Target, an HNH endonuclease: MNWFRRKKTKPQIAPTVPVDYPTGTCVQTENGLFYIKGKFRYRITSMRILDSWDFPYILKSSEAALARHKIGGKLGFRQGTLVKDISNDRMYLISENLRRLIDSPDFFDVMLFPRDKVIEVSSAELALHKEGEKITWQLPPTSLQAGA

Starting nanobody, numbered sequentially along the chain: QVQLVESGGGLVQAGGSLRLSCAASGLTSRLVAMAWFRRAPGKEREFVAAINLIVLSTYYADSVKGRFTISRDHAKNTVSLQMNSLRPEDTAVYYCAASVNRDGENYDDEKEYNYWGQGTRVTVSA

Modelled complex:
Amino acid sequence: MNWFRRKKTKPQIAPTVPVDYPTGTCVQTENGLFYIKGKFRYRITSMRILDSWDFPYILKSSEAALARHKIGGKLGFRQGTLVKDISNDRMYLISENLRRLIDSPDFFDVMLFPRDKVIEVSSAELALHKEGEKITWQLPPTSLQAGA
Amino acid sequence: QVQLVESGGGLVQAGGSLRLSCAASGLTSRLVAMAWFRRAPGKEREFVAAINLIVLSTYYADSVKGRFTISRDHAKNTVSLQMNSLRPEDTAVYYCAASVNRDGENYDDEKEYNYWGQGTRVTVSA
Repeated sequence: MNWFRRKKTKPQIAPTVPVDYPTGTCVQTENGLFYIKGKFRYRITSMRILDSWDFPYILKSSEAALARHKIGGKLGFRQGTLVKDISNDRMYLISENLRRLIDSPDFFDVMLFPRDKVIEVSSAELALHKEGEKITWQLPPTSLQAGA
Repeated sequence: QVQLVESGGGLVQAGGSLRLSCAASGLTSRLVAMAWFRRAPGKEREFVAAINLIVLSTYYADSVKGRFTISRDHAKNTVSLQMNSLRPEDTAVYYCAASVNRDGENYDDEKEYNYWGQGTRVTVSA
């Protein structure tokens, strides 16, 4: 019954006139891959950033179709991404587009953030995020709880 | 099934420039990266440059950074290597390679590439 499984696959023809893409769409043009937010488009510059967003699909587009979406800059990692800078082994949580240094001995073992979801990234990728407030929470030592 | 055809090789004096092109044909919709490798006489084949075809990020061997530029032609099935400030040690057969491995991040590893061209000779005279 192979004919039931056949897809009609033909090359998609990108729109040649301006299109107002909804916020949250990822589109591909001659010039690369872009995330749409309102009247802006943000260039996706690495596969690791792309993968952190886990887009369900990528739309075929063109520069002509994006004429009404202004260049807004480069897209950083998605909110909540855990990253390690390969150059110095520092780890960060991406939060509100900021990189927050993980300076908490209890981050993984008590707060239960997943070590296996930390991805190794370049300093250039991390530079897309300004520094935010460090994550410093830690469980109080038992001996100090008695008011020594 | 993908075929790669290199062109643009030749003889050039040191300090000169050449532009290599690699045309891909066949089932090219699954290609995720293309690269250039080179083999100098008596040496192993070595990485030169690569481009990710999805995000257009580029990667270079240290020996060619600042002198060579890899780019994708707007025809979408052609990748070029602009070679400037050529040196006699750039003399080699240059091979185009292509990958369908989306999860591969070792762009300088020959094992990441599924398809290879026949090569084009570049000779840089002193």

All structures and binding outcomes below were predicted by computer, and none was measured.

## Mutant 1

Ser29→Asp + Gly104→Ile + Glu105→Phe was predicted to improve binding. In the binder's CDR3, Glu105 had formed a salt bridge with target Arg48. Phe105 gave that up and lay against target Arg48, Ile86, Val121 and Ser122, while Ile104 gained a backbone hydrogen bond to Arg48. Position 29 in CDR1 had no stable contact either way.

An aromatic ring may have suited this partly hydrophobic patch better than a charge, though no mutation was tested alone. All three were carried forward as the baseline.

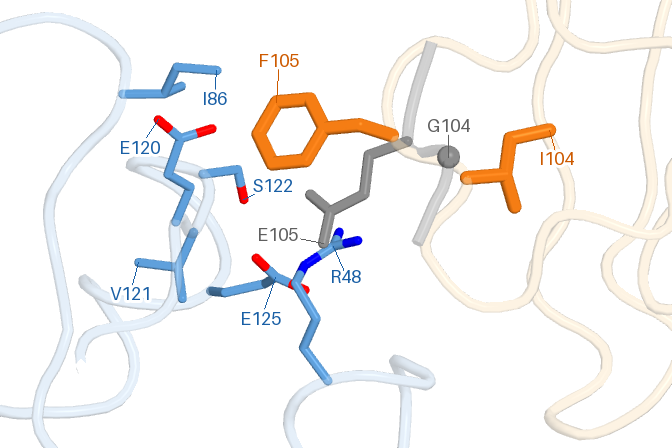
Glu105→Phe and Gly104→Ile near target Arg48, Ile86, Val121 and Ser122, with the old binder laid onto the new pose, old side chains in gray, new ones in orange and target residues in blue. Throughout, dashed lines are the polar contacts of just the one model drawn; the description keeps to bonds found in a majority of the models.

## Mutant 2

Predicted binding after Arg102→Ile + Phe105→Arg was far weaker than the baseline's, and the binder could not be placed reliably. Its Arg102 had rested on target Met47 and formed a salt bridge with Asp51, which isoleucine cannot make. Arg105 would also have replaced the ring with a positive charge beside target Arg48. Either change could have caused the loss.

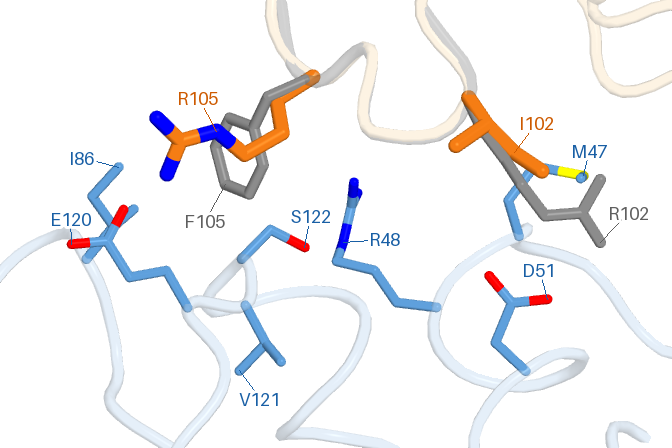
Phe105→Arg and Arg102→Ile on the earlier pose, near target Met47, Arg48, Asp51 and Ile86.

## Mutant 3

My read of the prediction for Leu56→Asp was a probable loss in affinity. In CDR2, Leu56 had covered target loop residues Asn31 and Gly32, whereas Asp56 reached only Gly32. The smaller contact and the cost of stripping water from a carboxylate were plausible reasons.

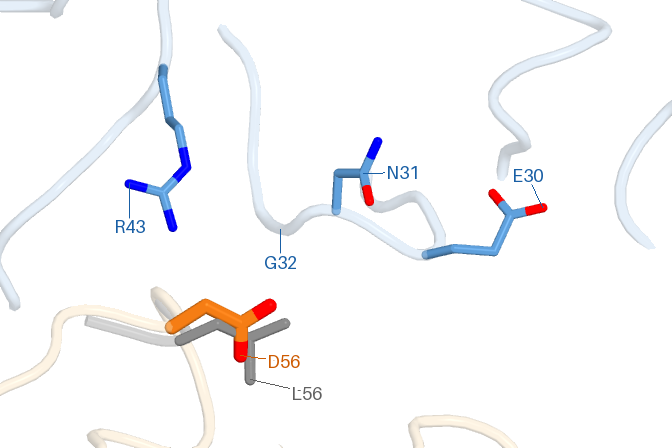
Leu56→Asp beside target Glu30, Asn31, Gly32 and Arg43.

## Mutant 4

Asp103→Ile made the nanobody bind far worse in the model. Its Asp103 had sat close to the like charge of target Asp51, yet removing that charge left no credible bound arrangement. The contacts did not explain this; perhaps this CDR3 position needed a polar side chain.

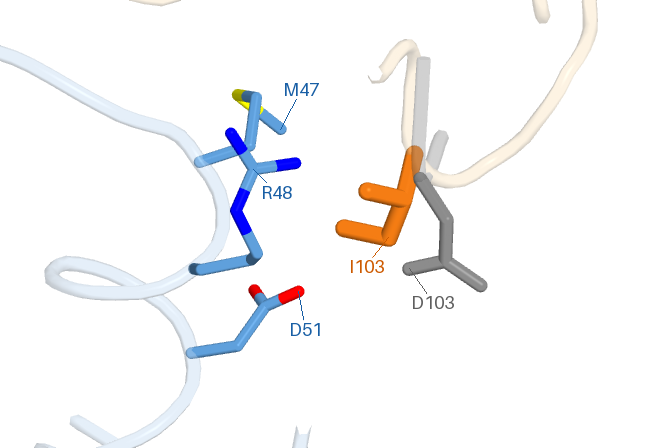
Asp103→Ile on the earlier pose, near target Met47, Arg48 and Asp51.

## Mutant 5

Val55→Tyr + Arg102→Pro + Asp103→Ile was predicted to weaken binding greatly, and no dependable complex emerged. Binder Val55 had fitted against target Ile44, Thr45 and Ser46, where tyrosine may have been too bulky. Pro102 could not keep the salt bridge to target Asp51. Since Ile103 had already caused a large loss alone, the other two mutations could not be judged.

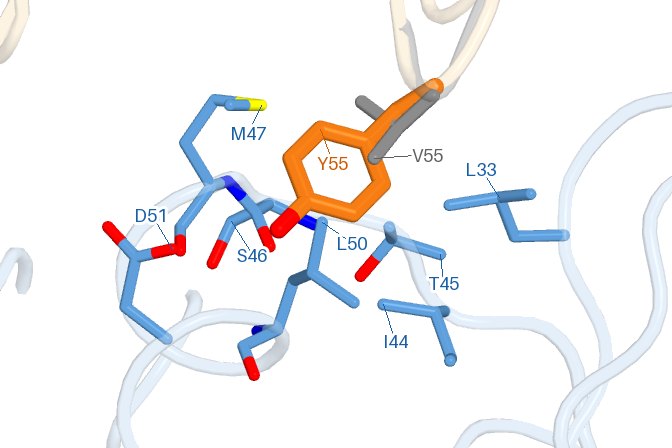
Val55→Tyr on the earlier pose, near target Ile44, Thr45, Ser46 and Met47.

## Mutant 6

Computed binding after Ile54→Leu + Val55→Tyr + Leu56→Val was much weaker, with the binder's position left uncertain. In the baseline, these CDR2 residues had lain across target Ile44 to Met47 and the Asn31–Gly32 loop. The replacements were still largely hydrophobic, which suggested that shape mattered here as well as hydrophobicity.

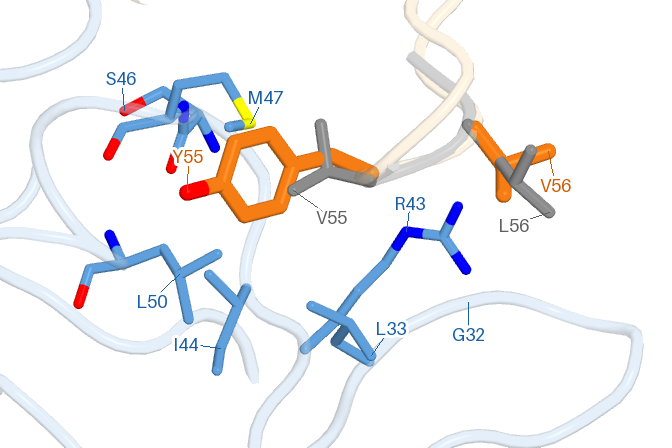
Val55→Tyr and Leu56→Val on the earlier pose, near target Gly32, Arg43, Ile44 and Ser46.

## Mutant 7

I read the prediction for Leu56→Tyr + Arg102→Phe + Ile104→Tyr as probably a large loss in affinity. No trustworthy pose remained. Binder Leu56 had touched target Asn31 and Gly32, Arg102 had paired with Asp51, and Ile104 had made a backbone hydrogen bond to Arg48. Losing the salt bridge was one candidate cause, and crowding by the new rings was another.

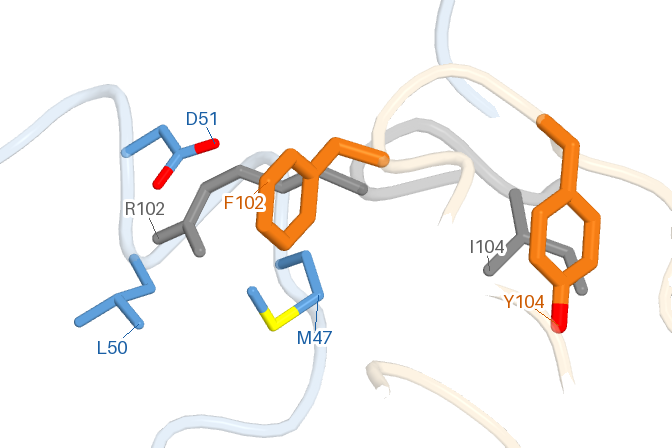
Arg102→Phe and Ile104→Tyr on the earlier pose, near target Met47, Leu50 and Asp51.

## Mutant 8

Asn52→Val + Ile54→Leu + Val55→Gln made the nanobody a much poorer predicted binder, without a well-defined placement. Its Asn52 and Ile54 had both leaned on target Met47, and Val55 on the preceding loop. Changing all three probably disturbed that fit, but their effects could not be separated here.

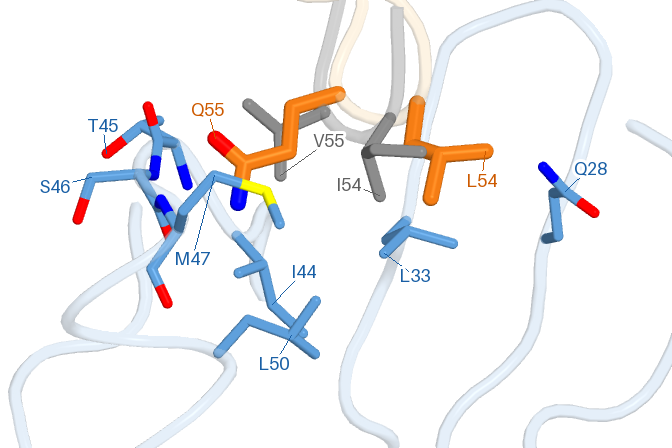
Val55→Gln and Ile54→Leu on the earlier pose, near target Leu33, Ile44, Ser46 and Met47.

## Mutant 9

Ser99→Thr had essentially no effect on predicted binding. Neither side chain at this CDR3 position held a contact with the target, so the extra methyl group presumably had little to influence. The baseline kept serine.

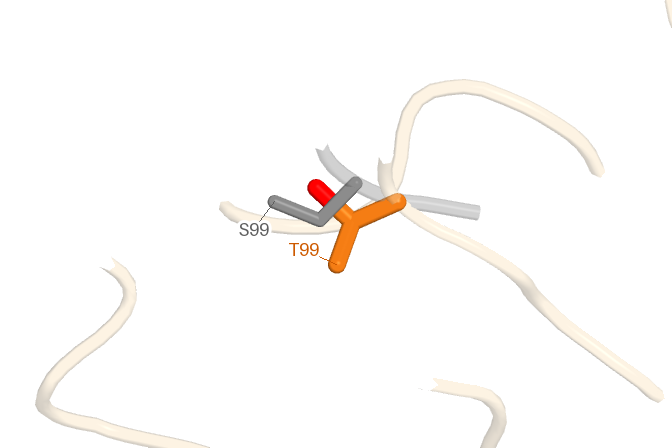
Ser99→Thr, with no target residue close enough to draw.

## Mutant 10

Modelled binding after Val55→Gln was far weaker, and the binder no longer settled convincingly on the target. This isolated one mutation from mutant 8 and showed that it sufficed for a large loss. Compact, nonpolar valine apparently fitted against target Ile44, Thr45 and Ser46 in a way that longer, polar glutamine could not.

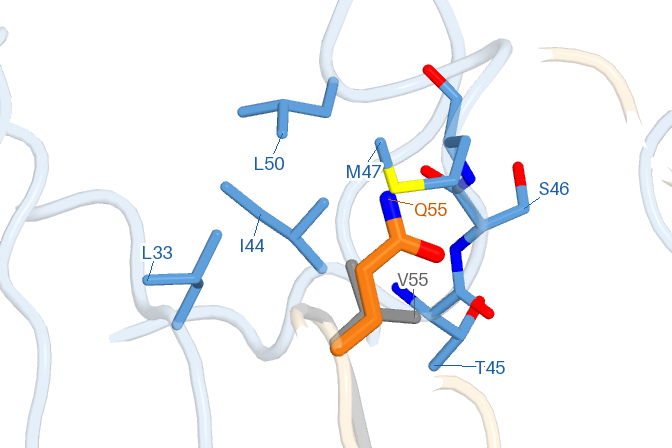
Val55→Gln on the earlier pose, near target Ile44, Thr45, Ser46 and Met47.

## Mutant 11

My read on Ile54→Leu + Leu56→Ile + Ser57→Gly was probably a steep drop in predicted affinity. Binder Leu54 kept target Met47 and added Leu33, but Ile56 lost target Asn31 and held only Gly32. Gly57 lost the serine's glancing contact with target Thr45 and may have loosened CDR2. Whichever mutation was responsible, the added contact did not compensate.

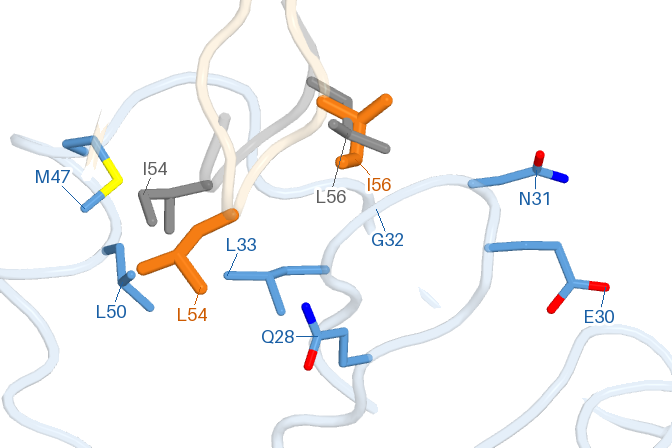
Ile54→Leu and Leu56→Ile beside target Asn31, Gly32, Leu33 and Met47.

## Mutant 12

Leu56→Tyr left the nanobody binding about as well as the baseline in the model. Tyr56 retained target Asn31 and Gly32 and extended to Glu30, while binder Phe105 picked up target Glu120. The position thus had room for a ring, and the loss in mutant 7 more likely involved its CDR3 mutations. The wider contact brought no clear benefit, and Leu56 stayed.

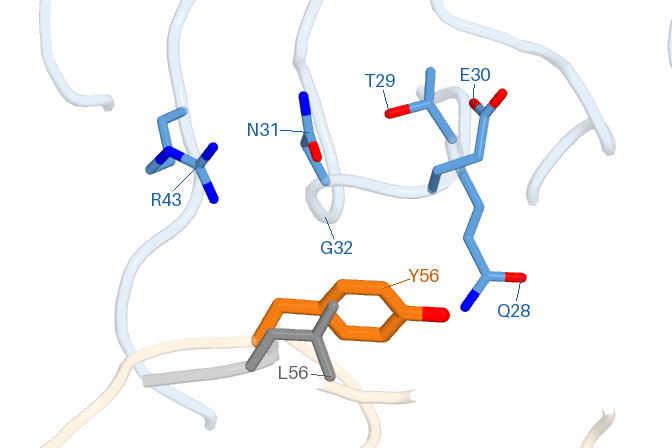
Leu56→Tyr beside target Glu30, Asn31, Gly32 and Arg43.

## Mutant 13

Asp103→Arg was predicted to strengthen binding. Arg103 made no lasting contact with the target, but the negative charge near target Asp51 was gone. Relief of that repulsion could not be the whole explanation, since isoleucine had also removed it and fared badly. Arginine plausibly did so while keeping the position polar and well solvated. It joined the baseline.

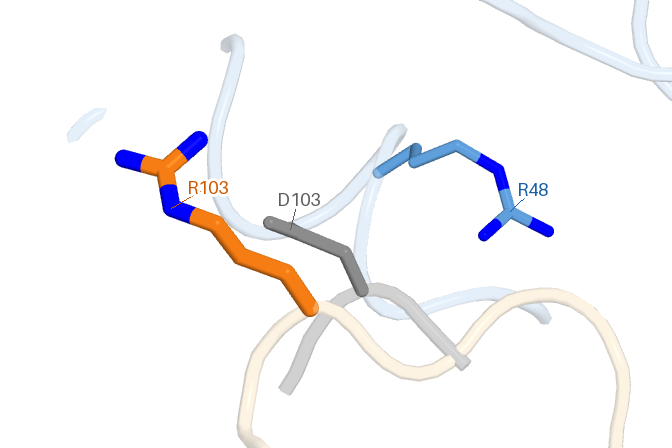
Asp103→Arg near target Arg48.

## Mutant 14

Predicted binding after Val32→Ile + Thr58→Pro was stronger. Neither position, in CDR1 and CDR2 respectively, had a steady hold on the target before or after. Nearby, however, binder Val55 and Leu56 gained backbone hydrogen bonds to target Arg43, and Ser57 gained a hydrogen bond to the backbone of target Thr45.

Proline may have restrained CDR2 in a suitable shape, or isoleucine may have adjusted the packing behind it. Neither was tested alone, and both entered the baseline.

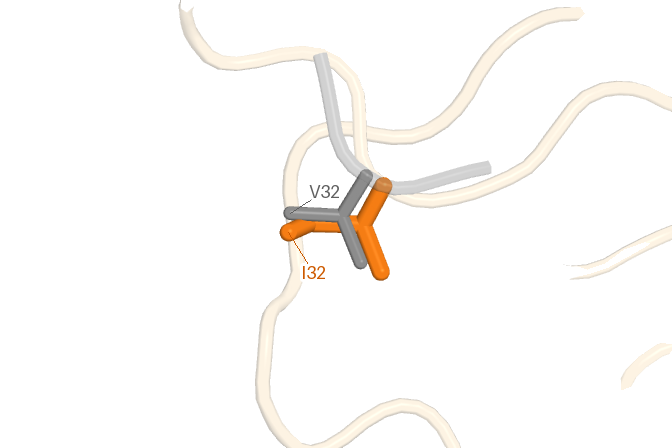
Val32→Ile, with no target residue near enough to show.

## Mutant 15

I took the prediction for Val55→Thr + Tyr59→Pro + Ile104→Pro to mean a probable large loss in affinity. The complex was too uncertain to assign new contacts. Thr55 put a hydroxyl where valine had met target Ile44, Thr45 and Ser46. Binder Tyr59 had only grazed target Thr45, while Ile104 had made a backbone hydrogen bond to target Arg48. Proline lacks an amide hydrogen and restricts the backbone, so either new proline could have distorted its loop.

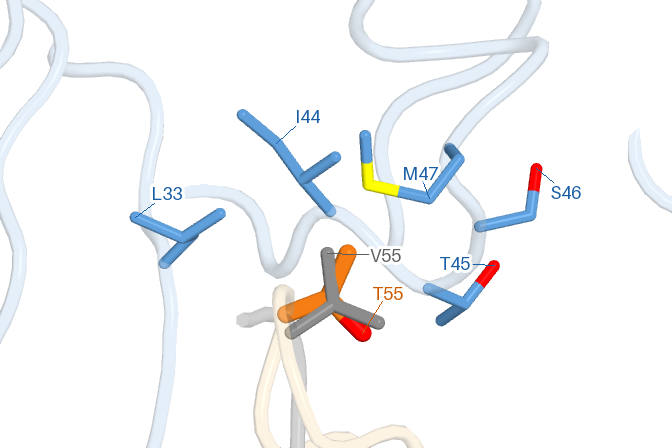
Val55→Thr on the earlier pose, near target Ile44, Thr45, Ser46 and Met47.

## Mutant 16

Arg30→Asn made no real difference to how the nanobody was predicted to bind. This CDR1 position had no persistent target contact with either residue, which probably explained why its charge mattered little. Arg30 was retained.

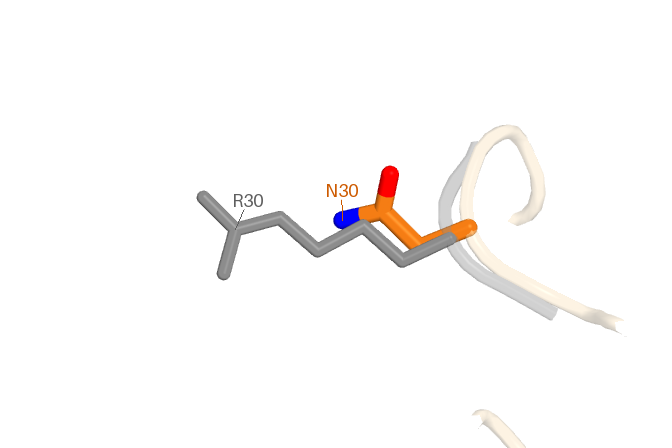
Arg30→Asn, with no target residue within drawing range.

## Mutant 17

Ser57→Gln had little effect on computed binding. Binder Ser57 had hydrogen-bonded to the backbone of target Thr45; Gln57 instead rested against Thr45 and hydrogen-bonded to target Arg43. The exchange appeared roughly even, and the baseline kept serine.

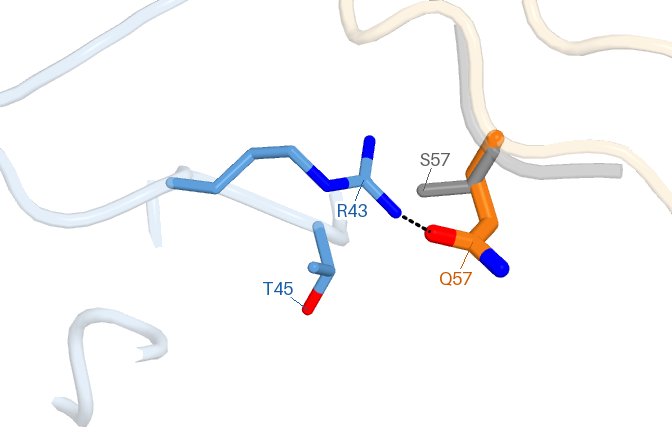
Ser57→Gln beside target Arg43 and Thr45.

## Final design

The best design was mutant 14, carrying Ser29→Asp + Val32→Ile + Thr58→Pro + Asp103→Arg + Gly104→Ile + Glu105→Phe. It was predicted to bind far better than the starting nanobody, with moderate confidence in the modelled interface.

Final sequence: QVQLVESGGGLVQAGGSLRLSCAASGLTDRLIAMAWFRRAPGKEREFVAAINLIVLSPYYADSVKGRFTISRDHAKNTVSLQMNSLRPEDTAVYYCAASVNRRIFNYDDEKEYNYWGQGTRVTVSA

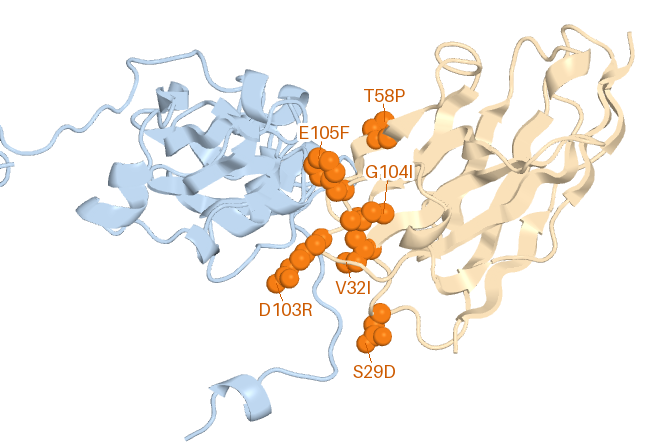
The whole final complex, with the target in pale blue, the binder in pale orange and side chains that differ from the start as orange spheres.

## What the predictions favored

CDR2 and CDR3 carried the interface. In CDR2, the predictions favored compact, nonpolar Val55 against target Ile44 to Ser46, and leucine or tyrosine at 56 to cover target Asn31 and Gly32. Binder Asn52 and Ile54 met target Met47, although neither was varied alone. Position 57 accepted either serine or glutamine as a hydrogen-bonding partner. Ile32 and Pro58 helped as a pair, apparently by positioning CDR2 to bond with target Arg43 and Thr45.

In CDR3, the favored designs had positive Arg102 opposite target Asp51, arginine at 103, a backbone hydrogen bond between Ile104 and target Arg48, and aromatic Phe105 over target Arg48, Ile86, Val121 and Ser122. Of these, only position 103 was tested in isolation.

The clearest things to avoid were glutamine at 55, aspartate at 56 and isoleucine at 103, each of which lowered predicted binding by itself. The predictions also disfavored every combination that replaced Arg102 or Ile54, put tyrosine at 55, or introduced prolines at 59 and 104.